The target is a 3-dehydroquinate synthase domain-containing protein from green plants: MDQSVSEASSRAPKIVEVDLGNRSYPIYIGSGLLDQPDLLQRHIHGKRVLVVTNDTVGPLYLDKVTEALTRGNPNVSVESETLMKVFDKAIESRLDRRCTFVALGGGVIGDMCGFAAAAFLRGVNFIQIPTTVMAQVDSSVGGKTGINHPLGKNLIGAFYQPQCVLIDTDTLNTLPDRELASGLAEVVKYGLIRDAEFFEWQEKNMAKLMARDPSALAYAIKRSV

The starting design is a 94-residue minibinder: RSLMARFRDLDDFRRYGRRQLRRAFPILRYLLGFGDGRTEEELRERGEEIIDRALRRFLRFARENDGDDERIDRYWEEVQEDAFNDYARYLEGR

Predicted complex (target, then binder):
């Protein structure tokens, strides 16, 4: 009982505010954030949520995300669907303008879910829960959403901002080492040239990052967004 | 405080960028070598992709602060070739 207060305070998220005036939103960064349901629930204003994910990430995290969305809020219902069927599922489920789409996955899921949210009923809310290093450092920037066509990239899209981005660094624990290392290799560029202090930190702390140290991951991601 | 305020010209900026890229080579070798079965060619190709993306950020920063797009374009191929050659030498232990 006494120790729960100490543990909760040590797991408070780092918060980066994206300043866009009345469209401003928070980015939450930390370990165990899916175990803190108010972070997501404060951004749910209706009763219906559609979680958009894929066959790789869904089995890993969909149950935990659903629990976070519904714990203590019995009037909220959650549907889930793969990206290619988003509109079909939203229509079949009779989602209304107050629904929220949740992008659970990497950058492709985030971009396409944001585009779907912008288009469905000419705009519904969406939340990003990025689960790869690349998505965690990149998905918060710019508000660009879109889908790719077999004949061209970046031709179909919209500018649309999320309600929040929840970066639970524990979602990196299920990445294979090769994928984690590949994403961290891309992060190296954010310290090069313009942020020598961050690059020096990366040099000293890369072993901790590969070991998935929660504090090191949160710091590196925050310095990259 | 802009990085370009510290440099007299693009050559000075280029030399700084090349030094910073070379400092990254040990980290890139470590990270890109994760997993088994990596060939020397895979390490080189993957590293060149990341070096190229870092250089594109570098060039965008230079364009935003210098405004001489033609001069920057002429340097691009030389800067990229220098960086790729530096990385290849590093991987060979030279």
């Amino acid at each position: 009982m006494d120790q729960s207060v100490s543990e909760a305070s040590s797991r408070a998220p780092k918060i980066v505010e994206v300043d866009l005036g009345n469209r401003s939103y928070p980015i939450y960064i930390g370990s165990g954030l899916l175990d803190q349901p108010d972070l997501l629930q404060r951004h749910i204003h209706g009763k219906r949520v559609l979680v958009v994910t894929n066959d790789t990430v869904g089995p890993l995290y969909l149950d935990k995300v659903t629990e976070a969305l519904t714990r203590g809020n019995p009037n909220v219902s959650v549907e889930s669907e793969t990206l290619m069927k988003v509109f079909d599922k939203a229509i079949e489920s009779r989602l209304d303008r107050r629904c929220t789409f949740v992008a659970l996955g990497g950058g492709v899921i985030g971009d396409m879910c944001g585009f779907a949210a912008a288009a469905f009923l000419r705009g519904v809310n969406f939340i990003q829960i990025p689960t790869t290093v690349m998505a965690q450092v990149d998905s918060s920037v710019g508000g660009k959403t879109g889908i790719n066509h077999p004949l061209g990239k970046n031709l179909i899209g919209a500018f649309y901002q999320p309600q929040c981005v929840l970066i639970d660094t524990d979602t990196l624990n299920t990445l294979p080492d090769r994928e984690l290392a590949s994403g961290l290799a891309e992060v190296v560029k954010y310290g090069l040239i313009r942020d020598a202090e961050f690059f020096e930190w990366q040099e000293k702390n890369m072993a901790k990052l590969m070991a998935r140290d929660p504090s090191a991951l949160a710091y590196a991601i925050k310095r990259s967004v | 405080r802009s990085l370009m305020a510290r440099f007299r010209d693009l050559d000075d900026f280029r030399r700084y960028g090349r030094r910073q890229l070379r400092r990254a080579f040990p980290i890139l070798r470590y990270l890109l070598g994760f997993g088994d079965g990596r060939t020397e060619e895979e390490l080189r190709e993957r590293g060149e992709e990341i070096i190229d993306r870092a250089l594109r950020r570098f060039l965008r920063f230079a364009r935003e602060n210098d405004g001489d797009d033609e001069r920057i374009d002429r340097y691009w191929e030389e800067v990229q070739e220098d960086a790729f050659n530096d990385y290849a030498r590093y991987l060979e232990g030279r």

The site is a helical patch on the target. A181, L184, A185, V188, L192, I193, F199, M206 and M210 form a nonpolar surface, with the charged K189, R194 and E203 alongside. At the start, the binder's first helix lies across this patch, and the following loop and second helix add further contacts. All structures here are computed, and each mutation's effect is inferred from a prediction of the interface rather than measured.

Round 1 tries R53K in the binder's second helix. R53 forms a salt bridge with the target's E186 but also sits near the like charge of K189. With this mutation, the binder's predicted affinity climbs. Lysine keeps both charge interactions and also rests against K189. Elsewhere, binder residues L21, L28 and A54 pick up the target's I193, V188 and K189, respectively, while binder I27 lets go of target M206. The smaller charged group may let the helices settle more snugly. R53K joins the working design.

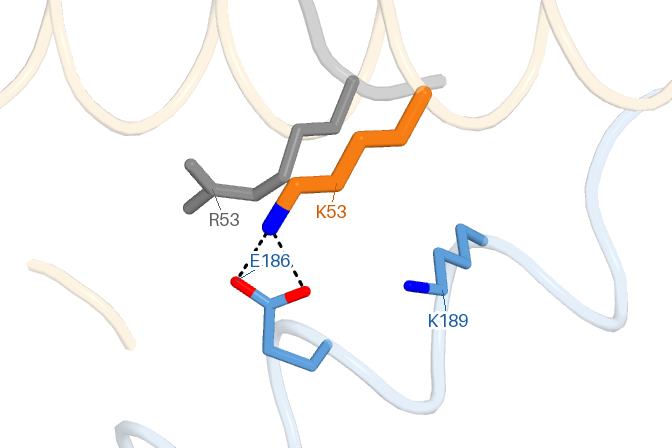
R53K beside the target's E186 and K189, with the old side chain in gray, the new one in orange and target residues in blue. Throughout, dashed lines are the polar contacts of just the one model drawn; the description keeps to bonds found in a majority of the models.

Round 2 makes I72K in the third helix, where the isoleucine has no steady contact with the target. By the prediction, I72K leaves the binder holding the target more tightly. The lysine makes no steady contact either, but the pose shifts. Binder I27 gains the target's V188 and M206, binder L32 gains target A181, and binder Y16 and L21 leave target I193. In the resulting model, the first and third helices carry the interface. The effect is presumably indirect, and the contacts don't reveal its cause. The working design is now R53K/I72K.

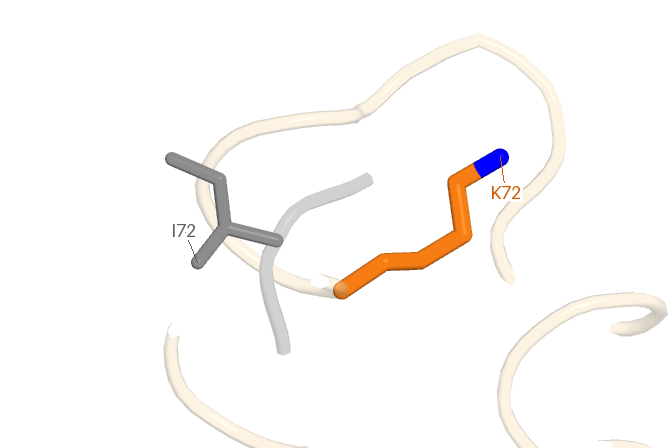
I72K, with no target residue near enough to draw.

Round 3 tests R23F in the first helix. R23 lies against the target's F199 and forms a salt bridge with E203. The short version for R23F: much worse predicted binding. Phenylalanine still meets F199, but the salt bridge goes, as does the packing of binder I27 against target M206 and binder E81 against target K189. A ring beside F199 apparently cannot make up for the charge pair. R23 stays.

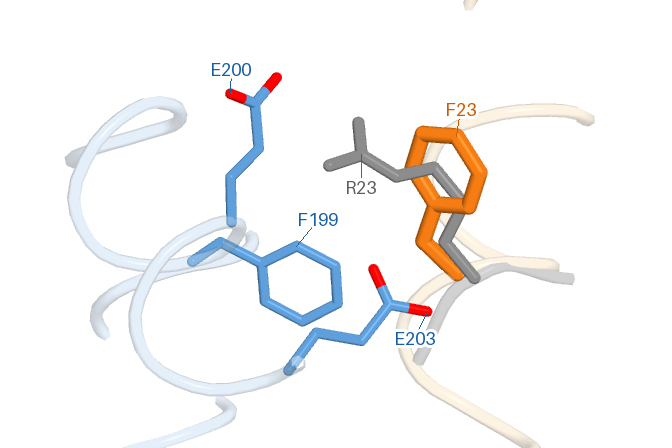
R23F with the target's F199, E200 and E203.

Round 4 puts F34R in the loop after the first helix. F34 touches the target in the starting design, but has no lasting contact in the working design. Where F34R is made, modelled affinity is about preserved. The arginine lands near the target's R178, a like charge, and perhaps the loop is exposed enough for water to soften the repulsion. The mutation is not kept.

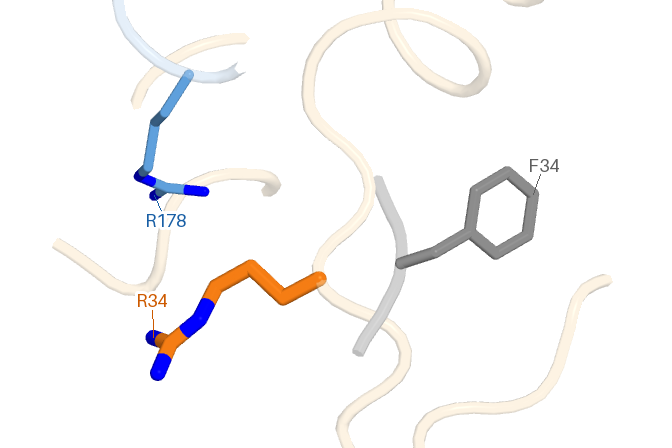
F34R with the target's R178.

Round 5 reverses the first mutation with K53R. In the current pose, K53 has no steady partner on the target. The prediction is that K53R leaves the binder attached about as tightly. Arginine finds no partner either, which suggests that lysine's earlier advantage depends on the earlier pose. The working design retains K53.

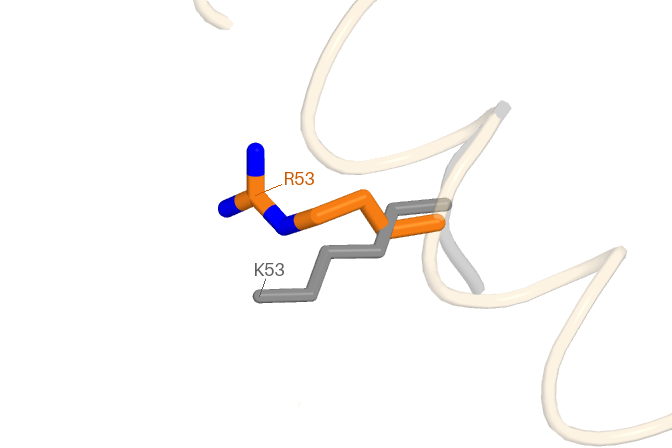
K53R, with no target residue close enough to show.

Round 6 tries F84E in the third helix, where F84 nestles against the target's A185, V188 and K189. The short version for F84E: far weaker binding is expected. Glutamate trades those contacts for one with L192, while binder A24 loses target L192 and binder I27 loses target V188. Placing a charge on this largely nonpolar surface probably costs it favorable contact with water, and no salt bridge with K189 appears in return. F84 stays.

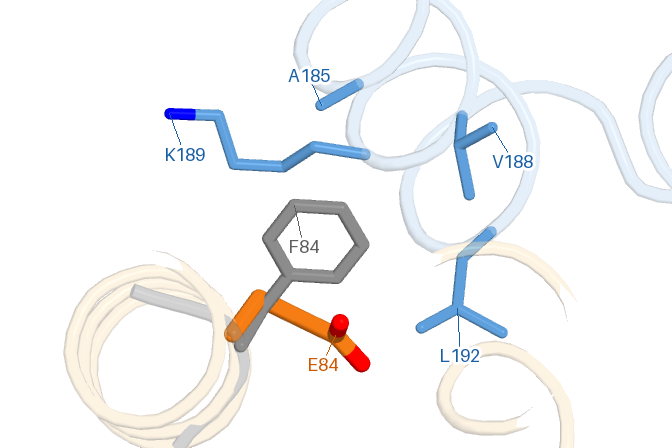
F84E among the target's A185, V188, K189 and L192.

Round 7 makes E77Y, also in the third helix. E77 leans on the target's I193 and forms a salt bridge with R194. With tyrosine here, computed affinity holds roughly steady. The new side chain only grazes I193, the salt bridge is gone, and binder Q80 also loses touch with I193. These contacts seem to contribute little on balance. The working design is unchanged.

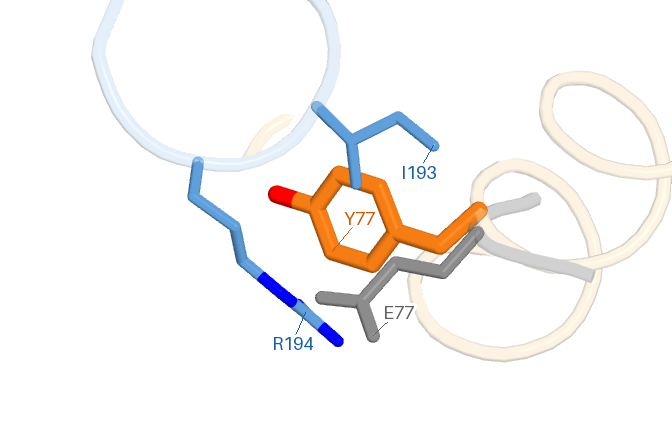
E77Y with the target's I193 and R194.

Round 8 tests R23Y, again replacing the arginine that touches the target's F199 and pairs with E203. In the model, R23Y leaves the binder gripping the target far less tightly. Tyrosine keeps the F199 contact without the salt bridge, and binder Q80 and E81 stop packing against target I193 and K189, respectively. A hydroxyl on the ring appears to be no substitute for a positive charge, and the mutation is dropped.

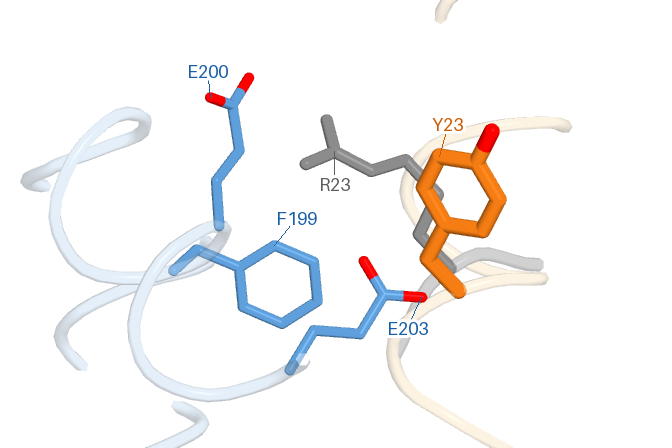
R23Y with the target's F199, E200 and E203.

Round 9 tries E77D, shortening the acid that meets the target's I193 and R194. The short version for E77D: little or no predicted change. Aspartate maintains both the packing and the salt bridge, so the geometry seems to allow a side chain one carbon shorter. The working design keeps E77.

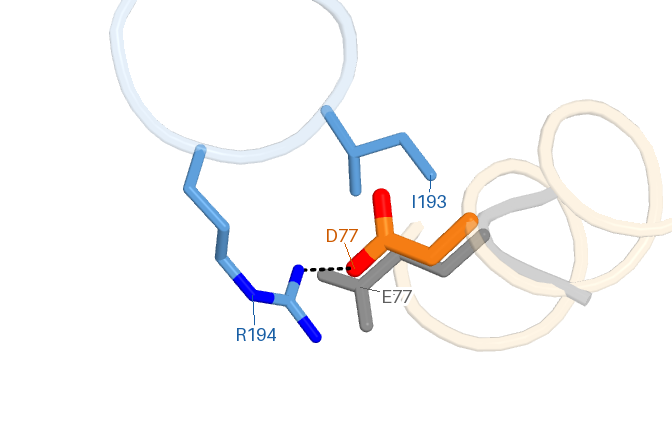
E77D with the target's I193 and R194.

Round 10 makes the same swap one helical turn along, E81D. E81 rests against the target's K189 and pairs with its charge. Where E81D is made, predicted affinity is essentially preserved. Both interactions survive, plausibly because the target's long, flexible lysine can reach either acid. E81 remains.

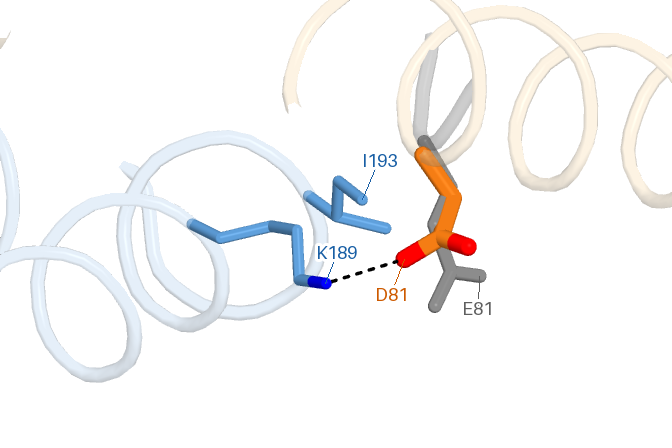
E81D with the target's K189 and I193.

Round 11 tests F84I, replacing the ring that covers the target's A185, V188 and K189. F84I is expected to leave the binder bound about as tightly. Isoleucine touches only K189, and binder A24 and I27 lose target L192 and V188, just as they do with F84E. That comparison is useful: those shared losses are unlikely to explain glutamate's large penalty, which points instead to its charge. The working design keeps F84.

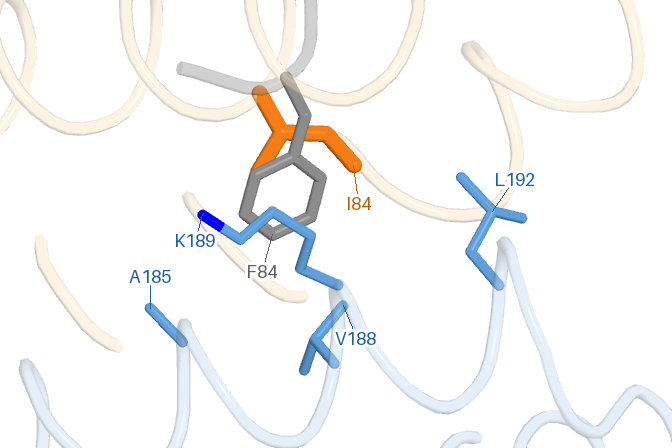
F84I among the target's A185, V188, K189 and L192.

Round 12 tries E77I, putting a nonpolar side chain where glutamate contacts the target's I193 and R194. The short version for E77I: about the same modelled binding. Isoleucine keeps I193 but cannot pair with R194, and binder E81 loses both its packing and its salt bridge with target K189. Neither of these charge pairs looks essential. The mutation is not carried forward.

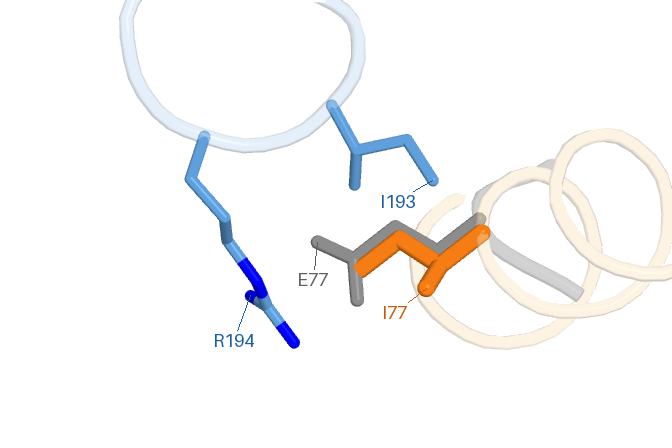
E77I with the target's I193 and R194.

Round 13 makes L31W in the first helix. L31 sits among the target's A181, L184, A185, M206 and M210. With tryptophan in its place, predicted affinity falls sharply. The ring retains L184, M206 and M210 and reaches L209, but loses both alanines. This pocket probably suits leucine's compact, branched shape better than a broad, flat ring. L31 stays.

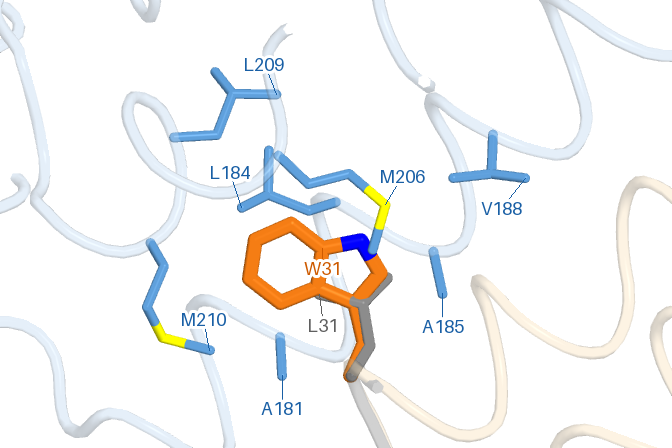
L31W among the target's A181, L184, A185, V188, M206, L209 and M210.

Round 14 tests R23H at the position that contacts the target's F199 and E203. By the prediction, R23H leaves the binder holding on less tightly. Histidine, mostly uncharged at neutral pH, touches F199 but forms no salt bridge. The drop is milder than with phenylalanine or tyrosine, possibly because the rest of the interface stays intact. The working design keeps R23.

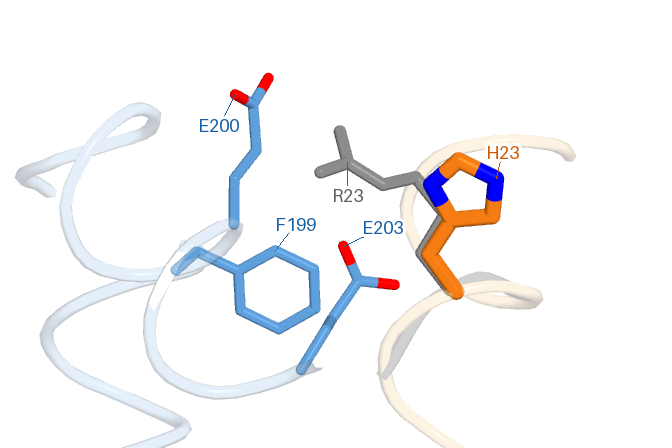
R23H with the target's F199, E200 and E203.

Round 15 tries Q80Y in the third helix, where Q80 lies against the target's I193. The short version for Q80Y: weaker computed binding. Tyrosine contacts target L192 instead, binder F84 also picks up L192, and binder A24 loses target F199. The larger ring may crowd the interface and nudge the first helix out of place. The mutation is dropped.

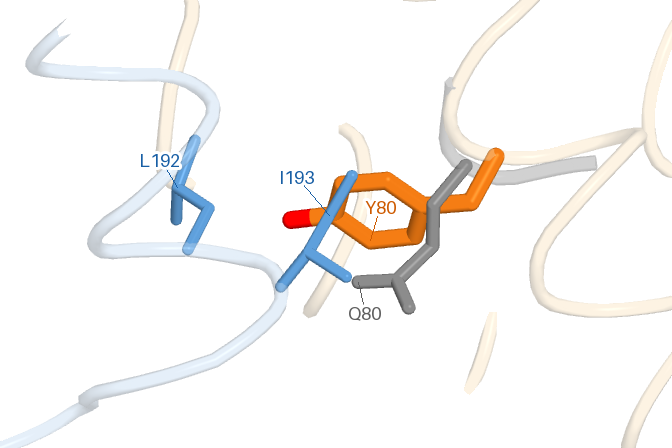
Q80Y with the target's L192 and I193.

The best design overall is R53K/I72K, which is predicted to bind better than the start: RSLMARFRDLDDFRRYGRRQLRRAFPILRYLLGFGDGRTEEELRERGEEIIDKALRRFLRFARENDGDDERKDRYWEEVQEDAFNDYARYLEGR

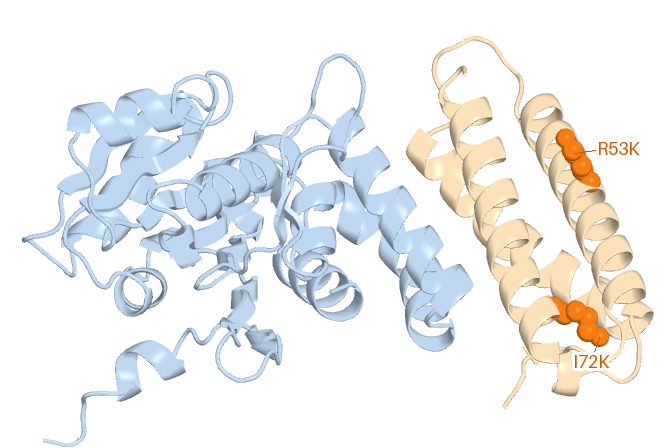
The final complex, with the target in pale blue, the binder in pale orange and the side chains changed by R53K/I72K as orange spheres.

For this target, the predictions favor a binder that covers the nonpolar patch with two helices. On the first, A24, I27, L28, Y30, L31 and L32 supply the packing. Of these only L31 is tested, and leucine is strongly preferred to tryptophan. Position 23 favors arginine, which can both lie against the target's F199 and pair with E203. On the third helix, position 84 favors a nonpolar side chain, either phenylalanine or isoleucine, and position 80 does better with glutamine than tyrosine. Position 77 accepts acidic, aliphatic or aromatic residues, and position 81 takes either acid.

The two retained lysines make no steady target contact in the final model: K72 seems to help through the pose, and position 53 by then accepts arginine about equally well. The changes the predictions advise against are an uncharged ring at binder position 23, an acid at 84, and a bulky aromatic at 31 or 80.